# Side-chain replacements in a minibinder against a Streptomyces immunity protein

The target is a Streptomyces contact-dependent growth inhibition system immunity protein, possibly a single domain of it.

Target sequence: MKRERSSVHSRSLEQLEGQRWPDPPEDTTHLVKNVHELRRRPIGTLETHELARLIGQDVGVPWLLPLAVKILRDAAPNHVAGGLYDGDLLYAVVSVRPEVWADAPDLARKLEETVAMLDDLSGEQGDTP

Starting minibinder, 71 residues: SRQARLALRVIKHLSSPGQVFDLLIRLAVYEDPSDEEWRALVDEVRKHWGEELAERAREARAAWREARRAQ

The predicted pose of the binder on its target:
Amino acid sequence: MKRERSSVHSRSLEQLEGQRWPDPPEDTTHLVKNVHELRRRPIGTLETHELARLIGQDVGVPWLLPLAVKILRDAAPNHVAGGLYDGDLLYAVVSVRPEVWADAPDLARKLEETVAMLDDLSGEQGDTP
Amino acid sequence: SRQARLALRVIKHLSSPGQVFDLLIRLAVYEDPSDEEWRALVDEVRKHWGEELAERAREARAAWREARRAQ
């Protein structure tokens, strides 16, 4: 249903997982505070570096990975054209634990297609660095 | 393996040598790639990131494998 898909992106990881983390101690690290804050943000509003951080910390991965793969796929033409598609999100995504991919074979296939697209665009254009 | 083949295609697109090194070490530890797969990964690192990083990765895997055999 279209409403259910829209609802996922408007929800936070806290809502999607049905789990409220207690507030972190005030003397904890900036990383821990940031991860807690990001869990309360609608996942559709997360920026690429925020997604990379959460995925890299193994937080919310089943919900975030489809978003991350879509972003990587959409950004591939801009990267080839010299855009600021950096490798931080790509690194986080390819570093995901293998059992996550085993549970999401369609998503794994989409990532491989995205990476193949990236190679084709950069390698086939004759741009010699 | 799937993860090793994916990494082979991705290495040149990463943002920093630290990410490249960390990715290779995670593959060595978690996926335990074949010697053929590993050589291909190290060669790709050498090509796009230089000999020094490639040698560090090769040495780190050798050390990890030595430590694993000792157990």
């Amino acid at each position: 249903m279209k409403r259910e898909r829209s609802s996922v992106h408007s929800r936070s990881l806290e809502q999607l997982e049905g789990q409220r983390w207690p507030d972190p101690p005030e003397d904890t690290t900036h990383l821990v505070k940031n991860v807690h804050e990001l869990r309360r943000r609608p996942i559709g509003t997360l920026e690429t570096h925020e997604l990379a951080r959460l995925i890299g910390q193994d937080v919310g991965v089943p919900w975030l990975l489809p978003l991350a793969v879509k972003i990587l796929r959409d950004a591939a033409p801009n990267h080839v054209a010299g855009g600021l598609y950096d490798g931080d999100l790509l690194y986080a995504v390819v570093s995901v634990r293998p059992e996550v991919w085993a549970d999401a074979p369609d998503l794994a296939r989409k990532l491989e297609e995205t990476v193949a697209m990236l190679d084709d665009l950069s390698g086939e254009q004759g741009d010699t660095p | 393996s799937r993860q090793a083949r994916l990494a082979l295609r991705v290495i040149k697109h990463l943002s920093s040598p630290g990410q490249v090194f960390d990715l290779l070490i995670r593959l060595a530890v978690y996926e335990d790639p074949s010697d053929e797969e590993w050589r291909a990964l190290v060669d790709e690192v050498r090509k796009h990131w230089g000999e020094e990083l490639a040698e560090r990765a090769r040495e780190a895997r050798a050390a990890w494998r030595e430590a694993r055999r000792a157990q």

The site is largely helical. The binder's first helix lies against target Leu90, Val94, Leu111, Val115 and Leu118, with salt bridges to Glu112 and Asp119. A loop and the second helix cover target Gly87, Asp88, Tyr91 and Ser95. All structures and outcomes here come from computation, not from experiment. Each step alters the running best, which is at first the starting design.

## Step 1: E31Y

Binder Glu31, in the second helix, grazes target Pro98. With tyrosine there, the design is predicted to bind worse. The ring packs on Pro98 and the residue hydrogen-bonds to the target's Val96 backbone, but binder Leu6 loses target Val115. The local gain may come at the expense of the first helix's fit.

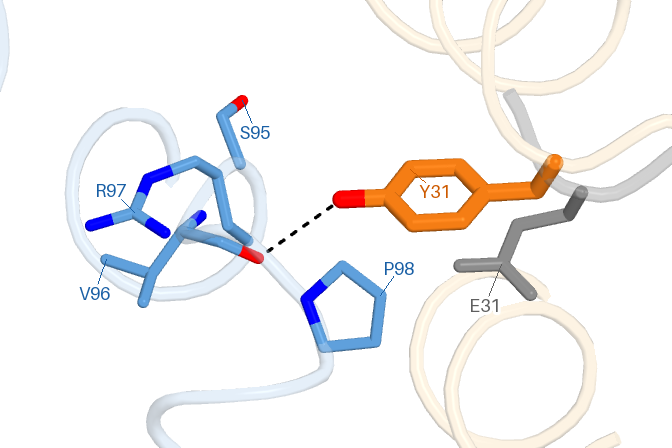
E31Y beside target Ser95, Val96, Arg97 and Pro98, with the old side chain gray, the new one orange and target residues blue. Only one of the repeated predictions is pictured each time, with dashes for its possible hydrogen bonds; the text goes by what most predictions agree on, which may be fewer bonds.

## Step 2: R9W

In the first helix, binder Arg9 packs against target Val115 and Asp119 and forms a salt bridge with the latter. Tryptophan is predicted to weaken binding. Its placement is too uncertain to assign contacts, though a rigid, neutral ring plausibly suits this acidic neighbor less than a flexible cation does.

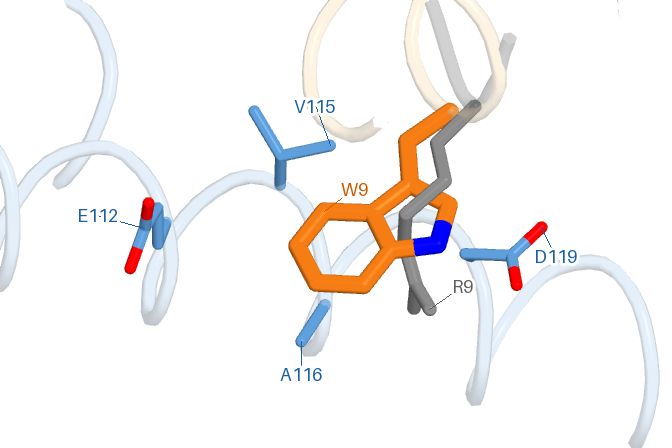
R9W with target Glu112, Val115, Ala116 and Asp119.

## Step 3: D22N

Binder Asp22 rests on target Tyr91 from the second helix. Its replacement by asparagine leaves predicted binding essentially unchanged and is not kept. The amide only brushes the ring, suggesting that neither the charge nor this contact contributes much.

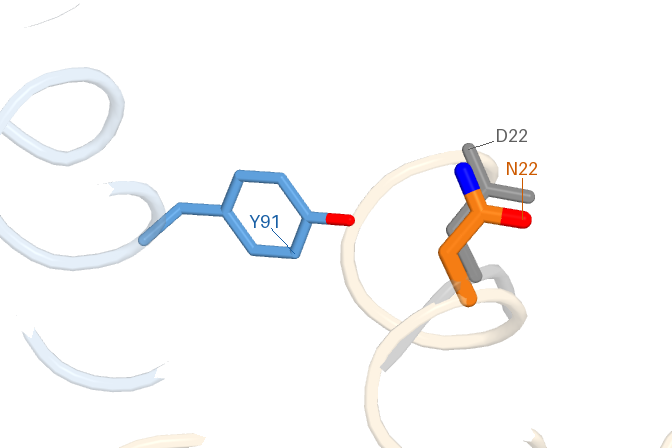
D22N next to target Tyr91.

## Step 4: L6I

Binder Leu6, in the first helix, sits against target Val94, Leu111 and Val115. The isoleucine variant is predicted to bind better and becomes the running best. Ile6 retains both valines and touches Glu112 in place of Leu111. Since size and hydrophobicity are conserved, branching nearer the backbone probably gives a better fit.

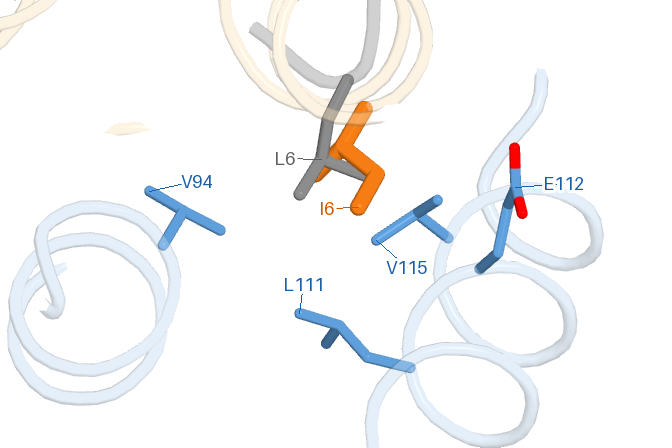
L6I among target Val94, Leu111, Glu112 and Val115.

## Step 5: Q19L

Binder Gln19, in the second helix, hydrogen-bonds to target Asp88 and packs on Tyr91. Predicted binding is weaker with leucine. It touches both residues but cannot supply the hydrogen bond, and binder Ser15 also loses its bond to the Asp88 backbone. Covering a carboxylate with hydrocarbon is the likely penalty.

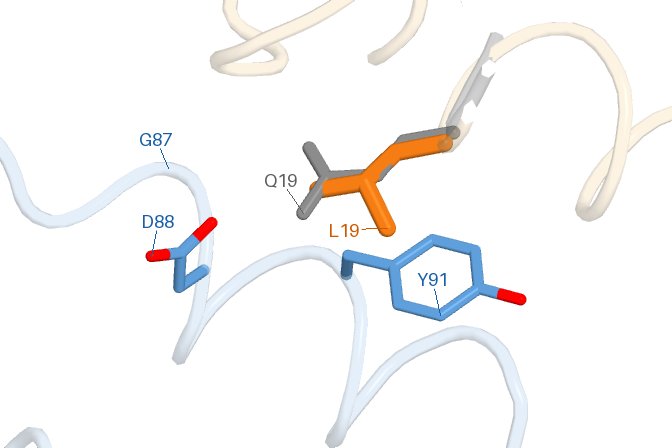
Q19L with target Gly87, Asp88 and Tyr91.

## Step 6: K12I

Binder Lys12, in the first helix, makes only marginal contact with target Asp119 in the running best. Isoleucine here is predicted to bind worse. It merely skims target Ser122, and the loss may reflect the removal of a positive charge near Asp119, with which the lysine pairs in the starting design.

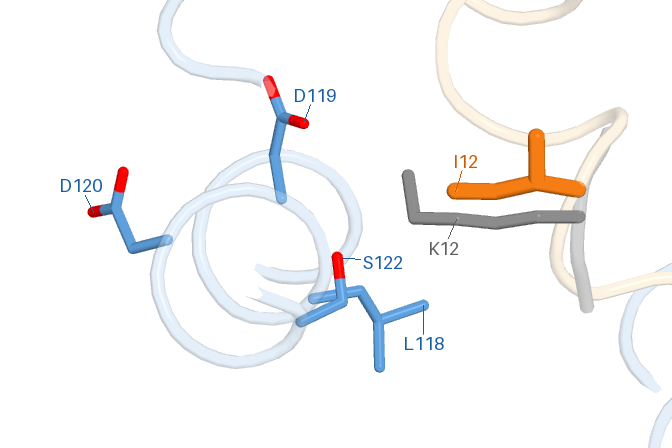
K12I near target Leu118, Asp119, Asp120 and Ser122.

## Step 7: Q3Y

Binder Gln3, early in the first helix, has no consistent partner on the target. Introducing tyrosine is predicted to weaken binding. Tyr3 packs on target Val94 and hydrogen-bonds to its backbone, while binder Ile6 slips off target Val115. The ring may displace the helix, although the contacts do not establish this.

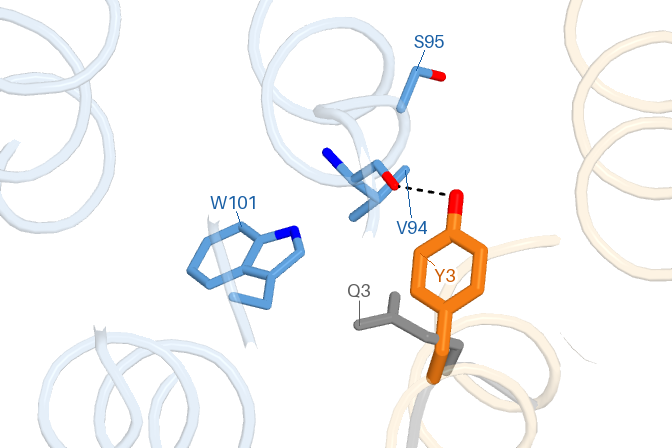
Q3Y beside target Val94, Ser95 and Trp101.

## Step 8: V10L

Binder Val10, in the first helix, nestles among target Leu90, Val94 and Val115. The leucine variant is predicted to bind far worse, and no reliable arrangement emerges for it. The space is probably too tight for a longer side chain, even one of similar chemistry.

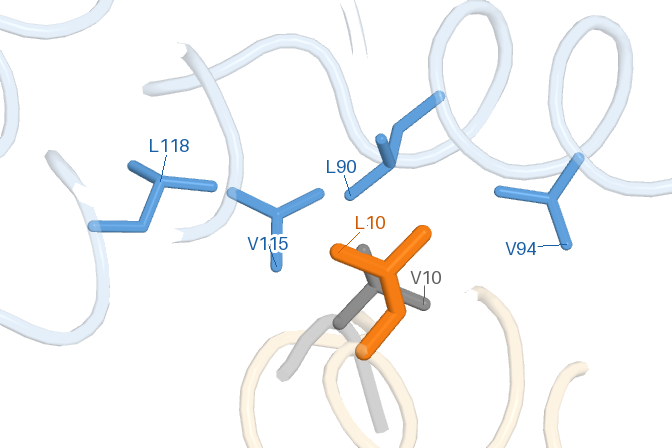
V10L amid target Leu90, Val94, Val115 and Leu118.

## Step 9: Y30W

Binder Tyr30, in the second helix, makes no lasting contact with the target. Tryptophan is predicted to strengthen binding and is carried forward. The larger ring reaches target Arg97 and Pro98, presumably burying additional surface. Binder Ile6 leaves target Val115 here too, so losing that contact need not be decisive.

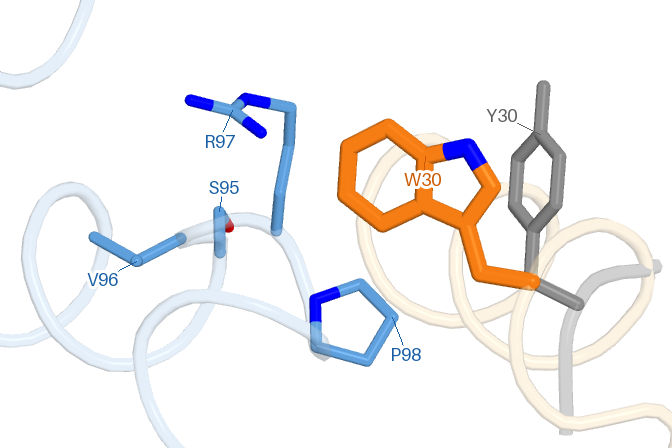
Y30W with target Ser95, Val96, Arg97 and Pro98.

## Step 10: R9F + L14I

Binder Arg9 now packs on target Val115, Ala116 and Asp119, keeping its salt bridge, while binder Leu14, in the loop, lies on target Leu90 and Tyr91. Together, the replacements are predicted to weaken binding greatly. Phe9 retains Val115 and Asp119 but loses Ala116 and the salt bridge; Ile14 leaves Leu90 and scarcely reaches Tyr91. Either could be responsible, though the result agrees with step 2 in disfavoring an aromatic at position 9.

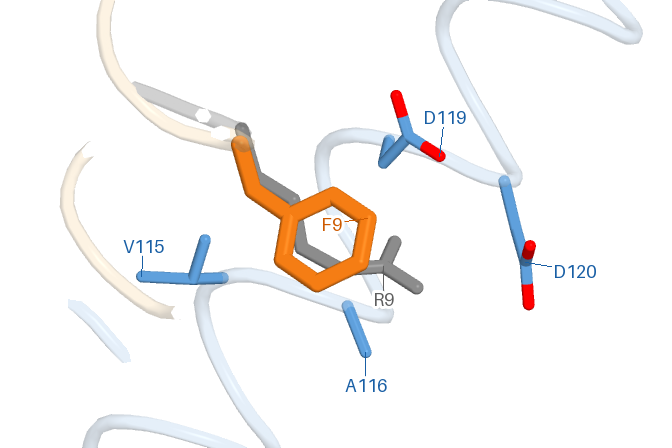
R9F with target Val115, Ala116, Asp119 and Asp120.

## Step 11: E31Y

The replacement from step 1 returns in a binder carrying Ile6 and Trp30, where Glu31 packs on target Pro98. This time it is predicted to bind better, and it joins the running best. Tyr31 stays on Pro98, binder Trp30 gains target Ser95 and Val96, and binder Ile6 recovers target Val115. The tyrosine's value evidently depends on its context, perhaps because it helps seat the neighboring tryptophan.

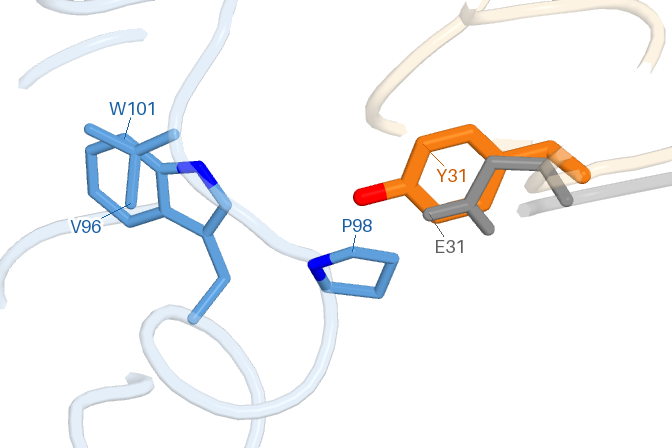
E31Y beside target Val96, Pro98 and Trp101.

## Step 12: D22F

Binder Asp22, still against target Tyr91, is changed to phenylalanine. Predicted binding stays about level, so aspartate remains. Phe22 hardly meets the tyrosine, and binder Arg26 trades a hydrogen bond to the target's Ser95 backbone for one to Tyr91. As in step 3, position 22 appears permissive.

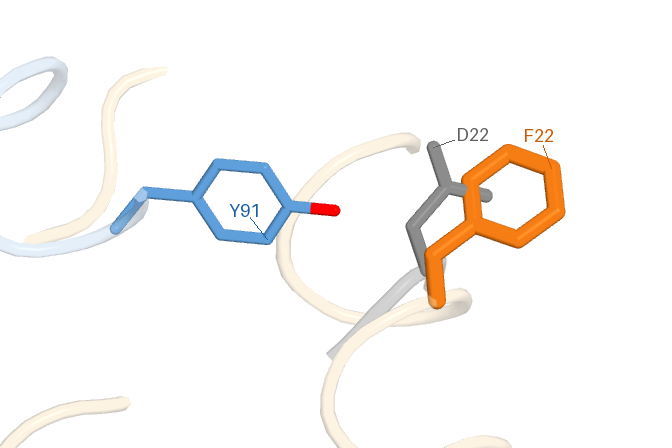
D22F next to target Tyr91.

## Step 13: S15V

From the loop, binder Ser15 packs on target Gly87 and hydrogen-bonds to the Gly87 and Asp88 backbones and the Asp88 side chain. Valine makes no appreciable difference to predicted binding and is not adopted. It packs on both residues without those bonds, and binder Leu14 loses target Leu90. The new packing may compensate, but the contacts alone do not explain this tolerance.

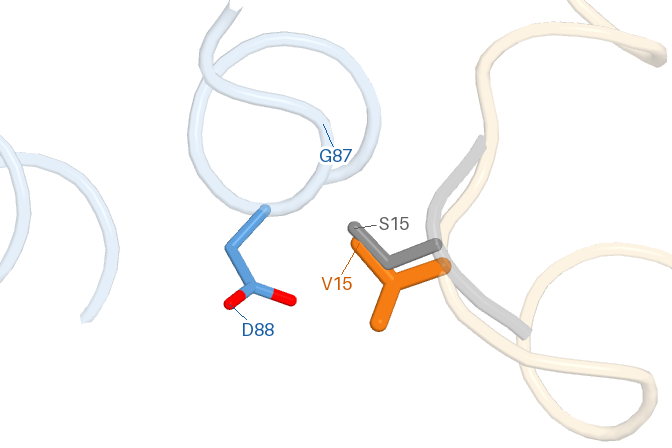
S15V with target Gly87 and Asp88.

## Step 14: Q3M + R26K

Binder Gln3 now lightly touches target Val94 and Trp101, and binder Arg26, in the second helix, packs on target Ser95 and hydrogen-bonds to its backbone. The double replacement is predicted to strengthen binding, and both changes enter the running best. Met3 packs on Val94 and Trp101, while Lys26 stays against Ser95 and hydrogen-bonds to target Tyr91. Flexible methionine may fit where the rigid tyrosine of step 7 did not, but neither replacement is tested alone, so the gain belongs to the pair.

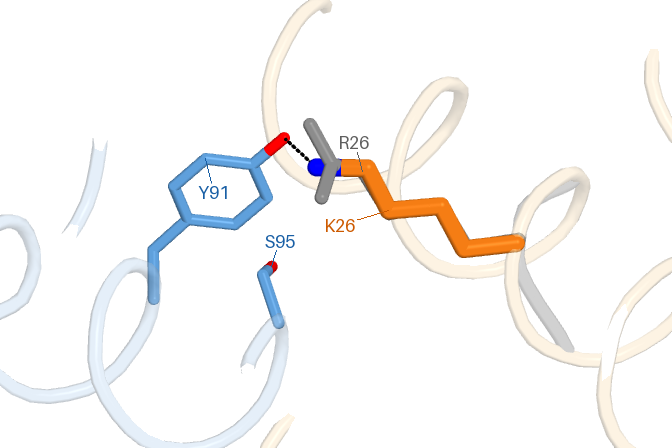
R26K with target Tyr91 and Ser95.

## Step 15: L14Y

Binder Leu14 bridges target Leu90 and Tyr91. With tyrosine in its place, the design is predicted to bind much worse. Both contacts persist, but binder Val10 loses target Val94, and binder Lys26 loses target Tyr91 and Ser95. Binder Ile6 and Asp22 instead pick up Val94 and Tyr91, respectively. This rearrangement suggests that the ring fits poorly and shifts both helices.

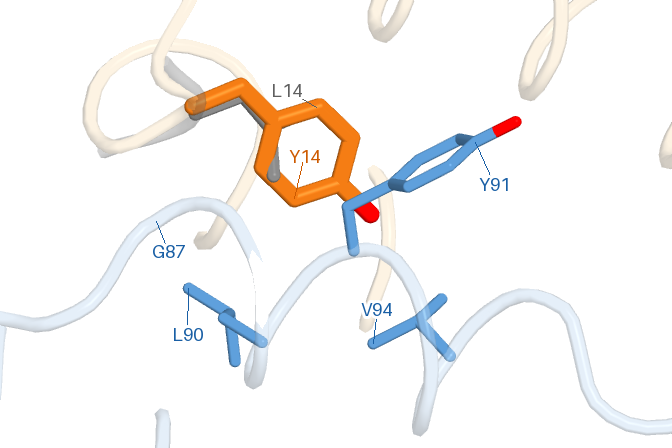
L14Y among target Gly87, Leu90, Tyr91 and Val94.

## Step 16: H13F

Binder His13, at the end of the first helix, contacts target His79 and Leu118. Phenylalanine is predicted to bind about equally well, and histidine is retained. The new ring keeps Leu118 and exchanges His79 for target Tyr85, Asp119 and Ser122, while binder Lys26 loses target Ser95. There seems to be room for either ring, with no net benefit from the broader contact.

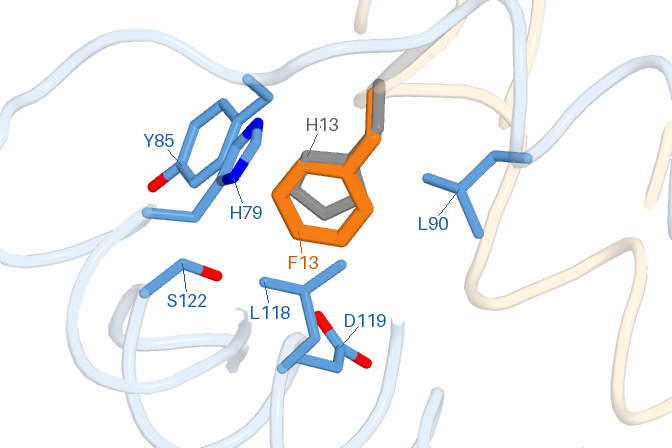
H13F with target His79, Tyr85, Leu90, Leu118, Asp119 and Ser122.

## Step 17: A28I

Binder Ala28, in the second helix, has no stable contact with the target. Isoleucine has little effect on predicted binding and is not kept. It too stays clear of the target, which probably explains the indifference.

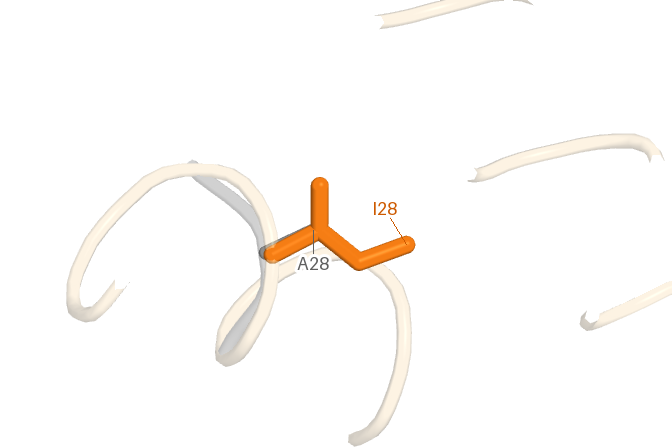
A28I, with no target residue near enough to be drawn.

## The final design and what the target favors

The best design overall, from step 14, carries Q3M + L6I + R26K + Y30W + E31Y. It is predicted to bind far better than the starting design, and its interface is modelled with confidence.

Final sequence: SRMARIALRVIKHLSSPGQVFDLLIKLAVWYDPSDEEWRALVDEVRKHWGEELAERAREARAAWREARRAQ

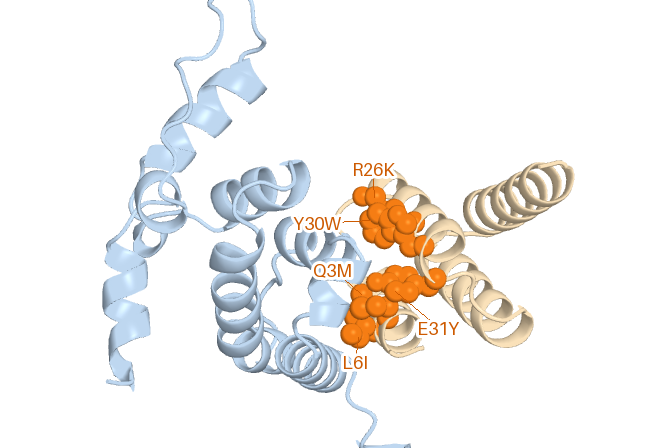
The final complex, with the target pale blue, the binder pale orange and side chains that differ from the start as orange spheres.

The predictions favor closely fitted aliphatic side chains over target Leu90, Tyr91, Val94 and Val115: isoleucine at binder position 6, valine at 10 and leucine at 14, alongside the untested Leu23. Around this core they favor positive charges at binder positions 9 and 12, near target Asp119, and a hydrogen-bonding glutamine at 19, facing target Asp88.

Toward the edges, they favor tryptophan at binder position 30 against the target's Ser95 to Pro98 stretch, with tyrosine at 31 once Ile6 and Trp30 are present. Methionine at 3 and lysine at 26 are supported as a pair. Positions 13, 15, 22 and 28 tolerate the replacements tried without gaining from them.

The models argue against added bulk at binder positions 10 and 14, tyrosine at 3, and hydrophobic replacements for the polar side chains at 9, 12 and 19.